Designing a nanobody against a Globicatella DUF2922 protein

The target, a DUF2922 domain-containing protein from Globicatella (possibly a single domain of it): MAEVTTTNLELQIKNAAGKAKVVRVPEPSLGLDRVTTEKAAQDLIEANIFVDDSGDPYVTNVGARYVKRTVDEIYNVENEPAV

The starting binder, a nanobody of 122 residues: QVQLVESGGGSVQPGESLRLSCQASGRISSYIYMAWYRQAPGKQRELVARITRVGRTDYGDSAWGRFTISRDNTRNTVYLQMTSLNVEDTAVYYCNGLILDPDDPDVLNAYWGRGTQVTVSS

A model of the two together, with the target as the first chain:
Amino acid sequence: MAEVTTTNLELQIKNAAGKAKVVRVPEPSLGLDRVTTEKAAQDLIEANIFVDDSGDPYVTNVGARYVKRTVDEIYNVENEPAV
Amino acid sequence: QVQLVESGGGSVQPGESLRLSCQASGRISSYIYMAWYRQAPGKQRELVARITRVGRTDYGDSAWGRFTISRDNTRNTVYLQMTSLNVEDTAVYYCNGLILDPDDPDVLNAYWGRGTQVTVSS
């Protein structure tokens, strides 16, 4: 009933045009280190899925972070009992 | 909401074959990447095979020549055909998929299945 916290892992990529792209992993393993996260991002880069609108395949492996979001709901009528 | 459900795991003897399936619930007409990973006890999770929306496939070193990834778009299902299995293939096999975020074209959402156990023992 109180607050709800969700955690995502974000792998941060930039394409050749400098545009930021993010791979979002919900419910990630916690405590992942740089070696593991950098390799995960590099594997996706090598799958060639981040090509920009011009077709340039150059991609930068920028970083990885955990992002937590907490919702402390004051009210929501859809969560209330019907009587 | 996308859920990935693996099936086809089990116990087999060396030299036998298994086919793993990963079925996506809901409509996954927008997936751009599906992959199989595995993790043996005490080891890091490793890529086994991947397939993109356009059908490009890549294999990890441990799978090369023995495993085949394929897809059936009419059933929203990706398969991993494993042959010539040996004890080193014992692991939990995970399905992974990347789906474009419906609200942000710069975001890909990664989904993972819960995994299916493959055990190869004599």
């Amino acid at each position: 009933m109180a607050e709800v916290t969700t955690t995502n892992l974000e792998l941060q990529i930039k394409n050749a045009a400098g545009k930021a792209k993010v791979v979002r992993v919900p419910e990630p393993s916690l405590g992942l280190d740089r070696v593991t996260t950098e390799k995960a991002a590099q594997d996706l880069i090598e799958a060639n899925i981040f090509v920009d609108d011009s077709g340039d395949p150059y991609v930068t492996n920028v970083g990885a972070r955990y992002v937590k979001r907490t919702v402390d709901e004051i009210y929501n009528v859809e969560n209330e009992p019907a009587v | 909401q996308v859920q990935l459900v693996e099936s086809g795991g089990g116990s087999v003897q060396p030299g036998e074959s298994l086919r793993l399936s990963c079925q996506a619930s809901g409509r996954i007409s927008s997936y751009i990447y599906m992959a199989w990973y595995r993790q043996a006890p005490g080891k890091q999770r490793e890529l086994v095979a991947r397939i993109t929306r356009v059908g490009r496939t890549d294999y990890g070193d441990s799978a090369w020549g023995r495993f085949t990834i394929s897809r059936d778009n009419t059933r929203n299902t990706v398969y991993l055909q494993m042959t010539s299995l040996n004890v080193e293939d014992t692991a939990v096999y995970y399905c992974n998929g990347l789906i474009l975020d419906p609200d942000d074209p710069d975001v890909l959402n990664a989904y993972w299945g819960r995994g299916t156990q493959v055990t190869v023992s004599s």

Residues are numbered sequentially along each chain, without an antibody scheme. None of these nanobodies was made or tested, so every structure and binding outcome is a prediction.

The site combined a target strand, Lys19 to Pro26, with a neighboring helix and loop bearing the nonpolar Leu44, Ala47, Ile49 and Phe50. The binder's CDR3 loop lay along the strand, where its Asp106, Leu108 and Ala110 formed backbone hydrogen bonds with target Val22 and Arg24. Binder Tyr33 in CDR1 and Arg50 in CDR2 rested on the nonpolar patch. Each design was made from the best sequence so far, called the parent sequence.

1. The Val107Glu variant was predicted to bind the target far worse than the parent sequence. In CDR3, Val107 had packed against target Arg24, whereas the variant could not be placed reliably. A glutamate beside an arginine looks attractive, but the result suggested that nonpolar packing mattered more here than an opposite charge.

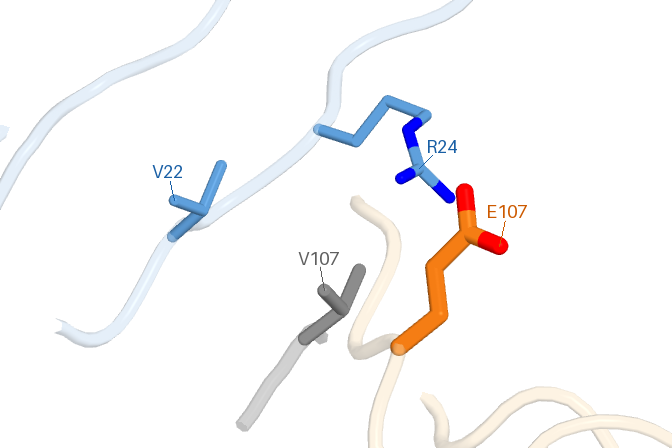
Val107Glu laid onto the parent's pose, with the old side chain gray, the new one orange, and target Val22 and Arg24 blue. Dashes in these pictures mark polar contacts in a single prediction; the description keeps to bonds found in a majority of the models.

2. Introducing Asn109Asp gave a decline in predicted binding. The hydrogen bond from this CDR3 asparagine to target Arg24 became a salt bridge. Nearby, binder Pro105 gained a backbone hydrogen bond to target Lys21, while binder Asp106 stopped packing against that lysine. An exposed salt bridge may not repay the cost of removing water from its charges.

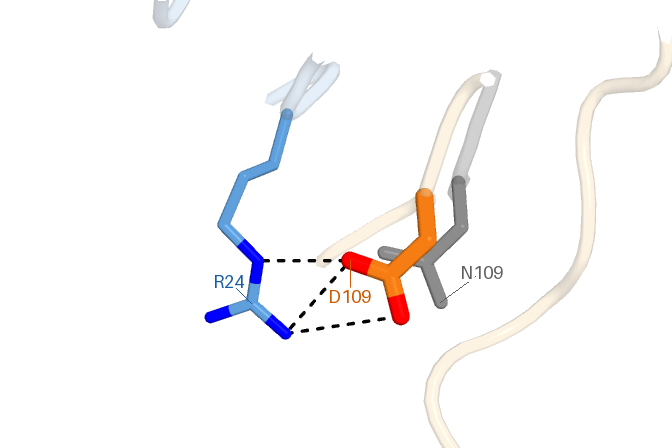
Asn109Asp beside target Arg24.

3. With Tyr33Phe and Asp106Gly together, computed binding was worse than that of the parent sequence. Binder Tyr33 had touched target Leu44, Ala47 and Ile49, and binder Asp106 had formed salt bridges with target Lys19 and Lys21. No dependable pose emerged. The pair removed a hydroxyl and a charge and probably loosened CDR3, effects that this design alone could not separate.

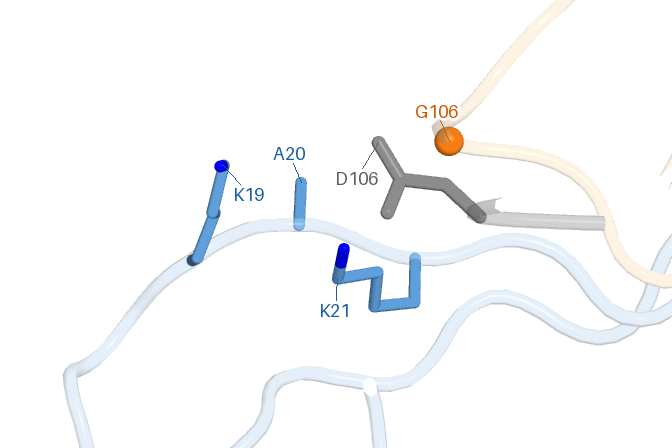
Asp106Gly with target Lys19, Ala20 and Lys21.

4. The Tyr33Phe variant, with no other change, was predicted to bind about as well as the parent sequence, which was kept. The ring held on to target Ile49 but left Leu44 and Ala47. Binder Arg50 also left target Ala47, while binder Tyr111 reached target Pro26. The hydroxyl seemed dispensable, pointing to Asp106Gly as the likelier cause of the previous decline.

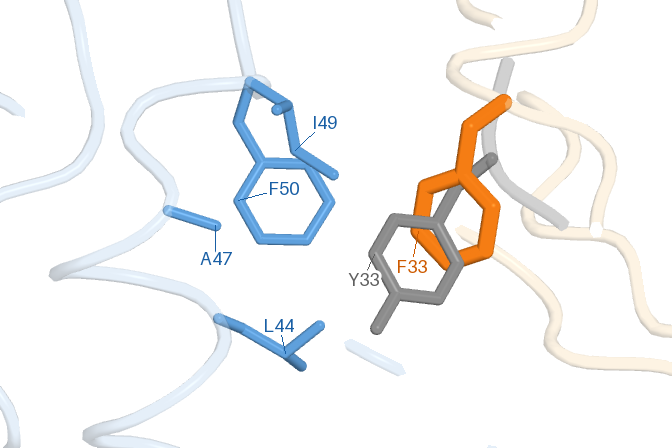
Tyr33Phe among target Leu44, Ala47, Ile49 and Phe50.

5. Introducing Asp101Leu lowered predicted binding. This CDR3 aspartate had formed a salt bridge with target Arg24, and leucine found no lasting partner. The binder shifted, losing the contact of its Arg50 with target Ala47 and the bridge from its Asp106 to target Lys19. The aspartate may have helped to position the loop in this parent.

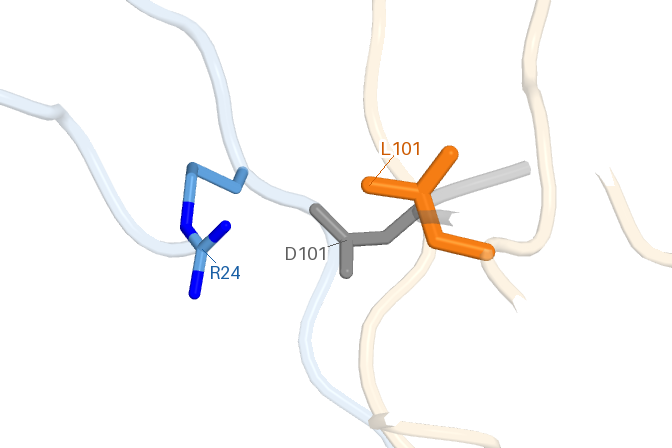
Asp101Leu near target Arg24.

6. For Arg56Met with Asn109Thr, modelled binding was weaker than the parent's. In CDR2, Arg56 had only grazed target Asn48, and methionine made no stable contact. Binder position 109 exchanged its hydrogen bond to target Arg24 for packing on target Pro26, which binder Tyr111 also met. Either change could have caused the decline.

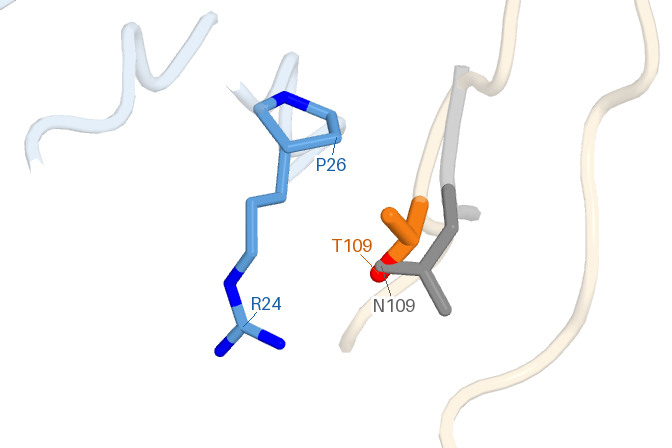
Asn109Thr with target Arg24 and Pro26.

7. The Asn109Gln variant was predicted to bind worse than the parent sequence. Glutamine retained the amide group that had hydrogen-bonded to target Arg24 but carried it one carbon farther out, and the complex could not be modelled with confidence. Keeping the same functional group was apparently not enough.

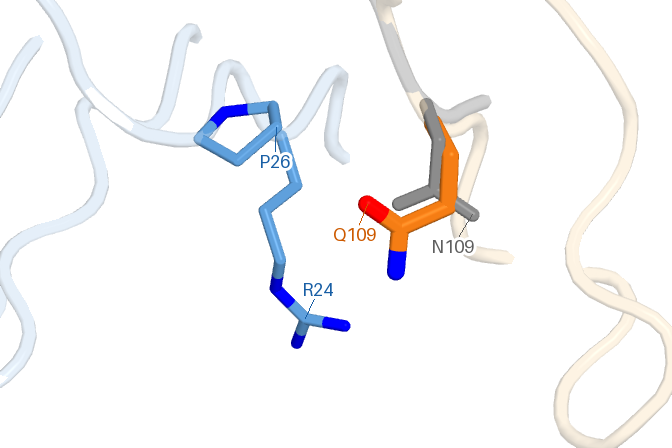
Asn109Gln with target Arg24 and Pro26.

8. Introducing Ala110Tyr produced no real shift in predicted binding, and the change was not kept. Like alanine, tyrosine bonded to the backbone of target Arg24 and packed against target Val25. Binder Leu108 moved from target Phe50 to Tyr58, and binder Tyr33 and Arg50 lost target Leu44 and Ala47, respectively. The ring may have been tolerated because the backbone pairing survived.

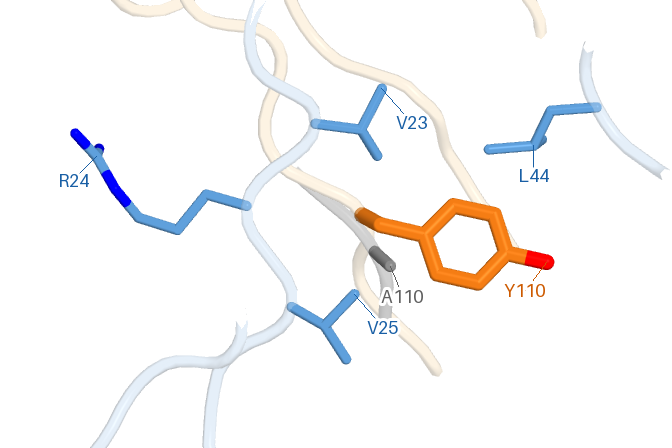
Ala110Tyr with target Val23, Arg24, Val25 and Leu44.

9. With Asp101Gln and Asn109Asp, computed binding was worse than that of the parent sequence. The salt bridge to target Arg24 effectively moved from binder position 101 to 109, leaving Gln101 only brushing the arginine. Asn109Asp had already fared worse alone, and removing the other nearby negative charge did not rescue it.

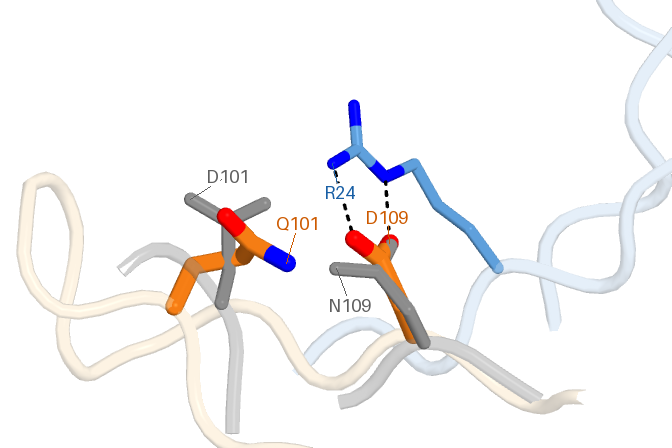
Asp101Gln and Asn109Asp around target Arg24.

10. The Ile32Lys variant was predicted to bind about equally well, so the parent sequence stayed. In CDR1, Ile32 had scarcely reached target Ile49, while lysine lay against target Phe50. Lysine's hydrocarbon stem can pack on a ring, but this contact brought no evident benefit.

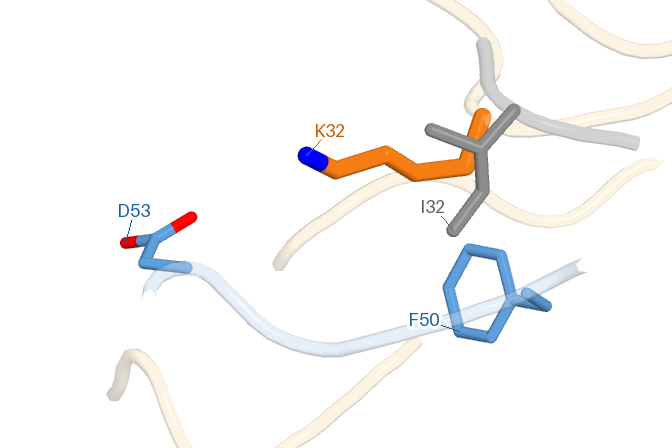
Ile32Lys with target Phe50 and Asp53.

11. Introducing Asp106Leu brought a large decline in predicted binding. Aspartate had paired with target Lys19 and Lys21, packed against the latter, and bonded through its backbone to target Val22. Leucine, similarly branched but uncharged, yielded no trustworthy pose, suggesting that the lysines favored a negative partner.

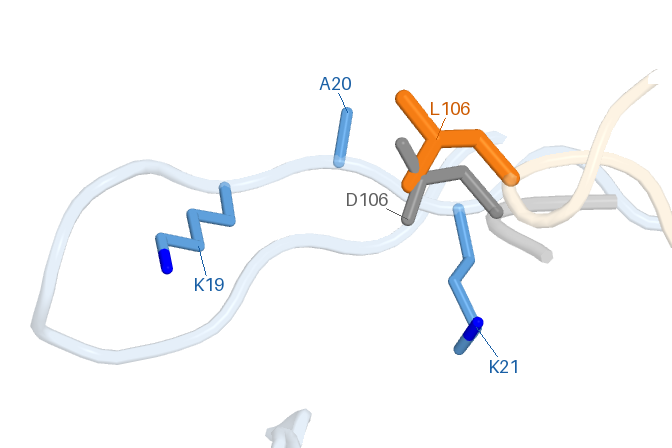
Asp106Leu with target Lys19, Ala20 and Lys21.

12. For Asp106Tyr, modelled binding was far worse than the parent's. The binder's placement became uncertain. Although an aromatic ring can interact with lysine, a bulky neutral side chain apparently could not replace the salt bridges to target Lys19 and Lys21.

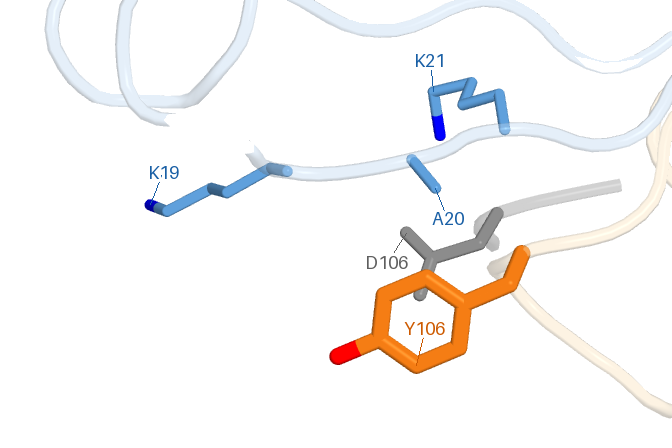
Asp106Tyr with target Lys19, Ala20 and Lys21.

13. The variant carrying Asp101Tyr and Asp106Glu was predicted to bind far worse. The first change removed the charge facing target Arg24, and the second lengthened the acid facing target Lys19 and Lys21. No reliable pose was found. Keeping a charge at 106 did not save this pair, though glutamate was never tried there alone.

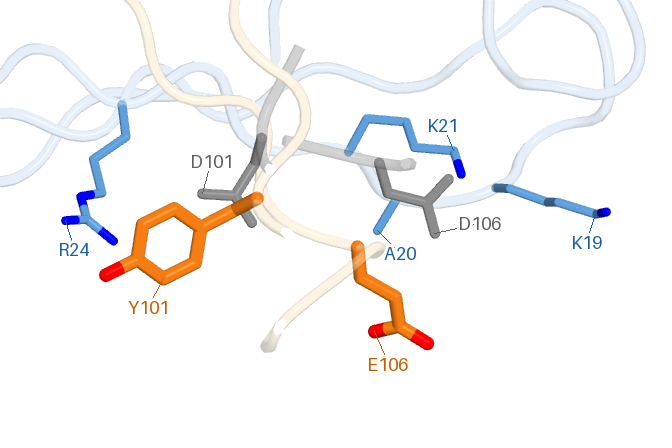
Asp101Tyr and Asp106Glu with target Lys19, Lys21 and Arg24.

14. Introducing Asp106Pro caused a steep fall in predicted binding, with no convincing pose. Proline lacks both the charge that had engaged the target's lysines and a backbone NH. Its rigid ring may also have disturbed the backbone pairing with target Val22.

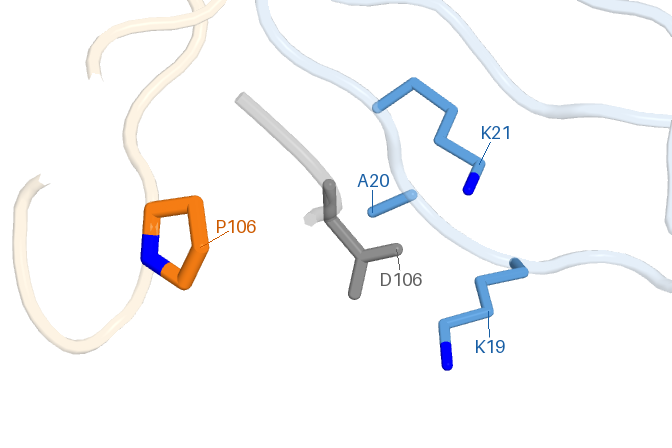
Asp106Pro laid onto the parent's pose, with target Lys19, Ala20 and Lys21.

15. With Val107Ile and Asn109Trp, computed binding was better than that of the parent sequence, and this design became the new parent. Isoleucine preserved valine's packing on target Arg24. Tryptophan replaced a hydrogen bond to that arginine with packing against both it and target Pro26, which binder Tyr111 now touched too. Binder Asp101 lost its salt bridge to target Arg24, so broader nonpolar coverage plausibly outweighed the polar contacts given up. Neither change was tried alone, so the credit belonged to the pair.

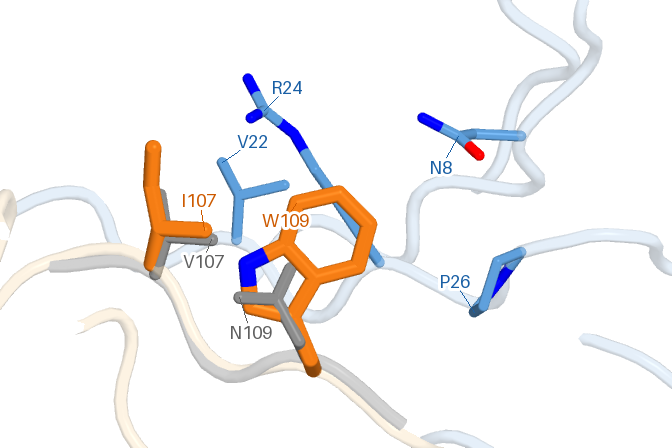
Val107Ile and Asn109Trp with target Asn8, Val22, Arg24 and Pro26.

16. The Arg50Phe variant was predicted to bind better than the new parent and was carried forward. Binder Arg50 had hydrogen-bonded to the backbone of target Glu46 and packed on target Ala47, and phenylalanine kept only the packing. Binder Arg56 gained a hydrogen bond to the backbone of target Asn48, and the backbone of binder Pro105 gained one to target Lys21. Binder Asp106 stopped packing on target Lys19 and approached the like-charged target Asp52. A neutral ring may have suited the nonpolar helix surface better than a flexible, charged chain.

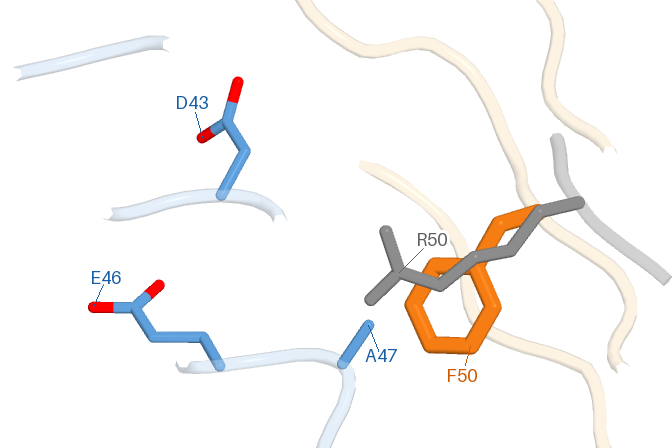
Arg50Phe with target Asp43, Glu46 and Ala47.

17. Introducing Phe50Thr into the binder gave a large drop in predicted binding. The ring's contact with target Ala47 disappeared, and threonine made no steady replacement. Framework Tyr37 lost its hydrogen bond to target Asp43. Binder Leu108 gained packing on target Lys21 and binder Asp106 drew away from target Asp52, but these did not compensate. Threonine was probably too short to reach the helix, as arginine and phenylalanine both had.

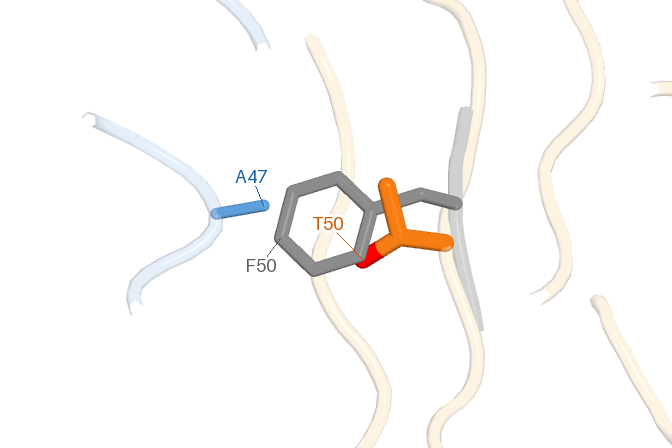
Binder Phe50Thr near target Ala47.

18. For Trp109Gln with Ala110Leu, modelled binding was far worse than the parent's. Glutamine still lay against target Arg24 but lost Pro26. Leucine kept the backbone bond to target Arg24 and added packing on target Val23 and Val25. Binder Leu98 moved from target Leu44 to target Phe50, and binder Asp106 no longer packed on target Lys21. Losing the broad indole ring was a plausible cause, though leucine could have contributed.

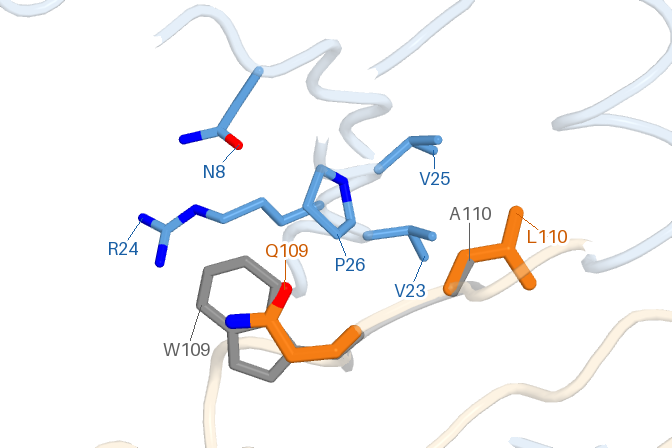
Trp109Gln and Ala110Leu with target Val23, Arg24, Val25 and Pro26.

19. The variant with Leu108Asp and Ala110His was predicted to bind worse than the parent sequence. Both positions kept their backbone hydrogen bonds. Position 108 traded packing on target Phe50 for a salt bridge with target Lys21 and a hydrogen bond to target Tyr58. The pose shifted, taking binder Tyr33 off target Leu44, Ala47 and Ile49 and onto target Val51, alongside binder Phe50 and Thr52. Leaving the nonpolar patch may have cost more than the new contacts returned, but neither change was isolated.

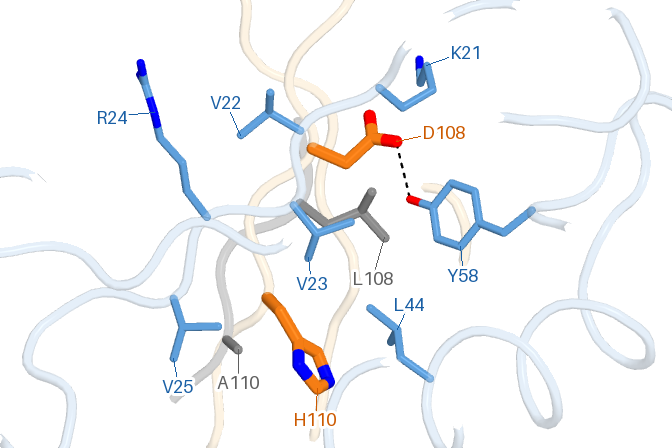
Leu108Asp and Ala110His with target Lys21 through Val25, Leu44 and Tyr58.

The best overall was design 16, which carried Arg50Phe, Val107Ile and Asn109Trp. It was predicted to bind far better than the starting nanobody, and its interface was modelled with confidence.

Its sequence: QVQLVESGGGSVQPGESLRLSCQASGRISSYIYMAWYRQAPGKQRELVAFITRVGRTDYGDSAWGRFTISRDNTRNTVYLQMTSLNVEDTAVYYCNGLILDPDDPDILWAYWGRGTQVTVSS

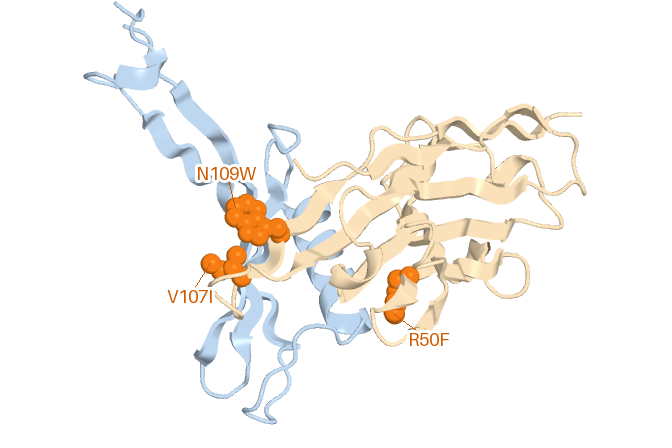
The whole final complex, with the target pale blue, the binder pale orange, and side chains that differ from the start as orange spheres.

The predictions favored a binder that paired its CDR3 backbone with target Val22 and Arg24 through positions 106, 108 and 110. Aspartate was preferred at 106, beside target Lys21, and every design that replaced it fared worse. Around target Arg24 and Pro26, the best combination was isoleucine at binder position 107 with tryptophan at 109. Leucine at 108 supplied packing on target Phe50, while 110 accepted alanine or tyrosine. Against the target's helix and loop, an aromatic ring served at binder position 33, with or without its hydroxyl, and phenylalanine did best at 50.

The predictions disfavored a short polar residue at binder position 50 and every design that replaced binder Asp101, even though its salt bridge was absent from the final complex. They also disfavored each design that put an acid at 107, 108 or 109. Despite the strand's positive charges, modelled binding was best when the binder kept its existing aspartates and added nonpolar packing.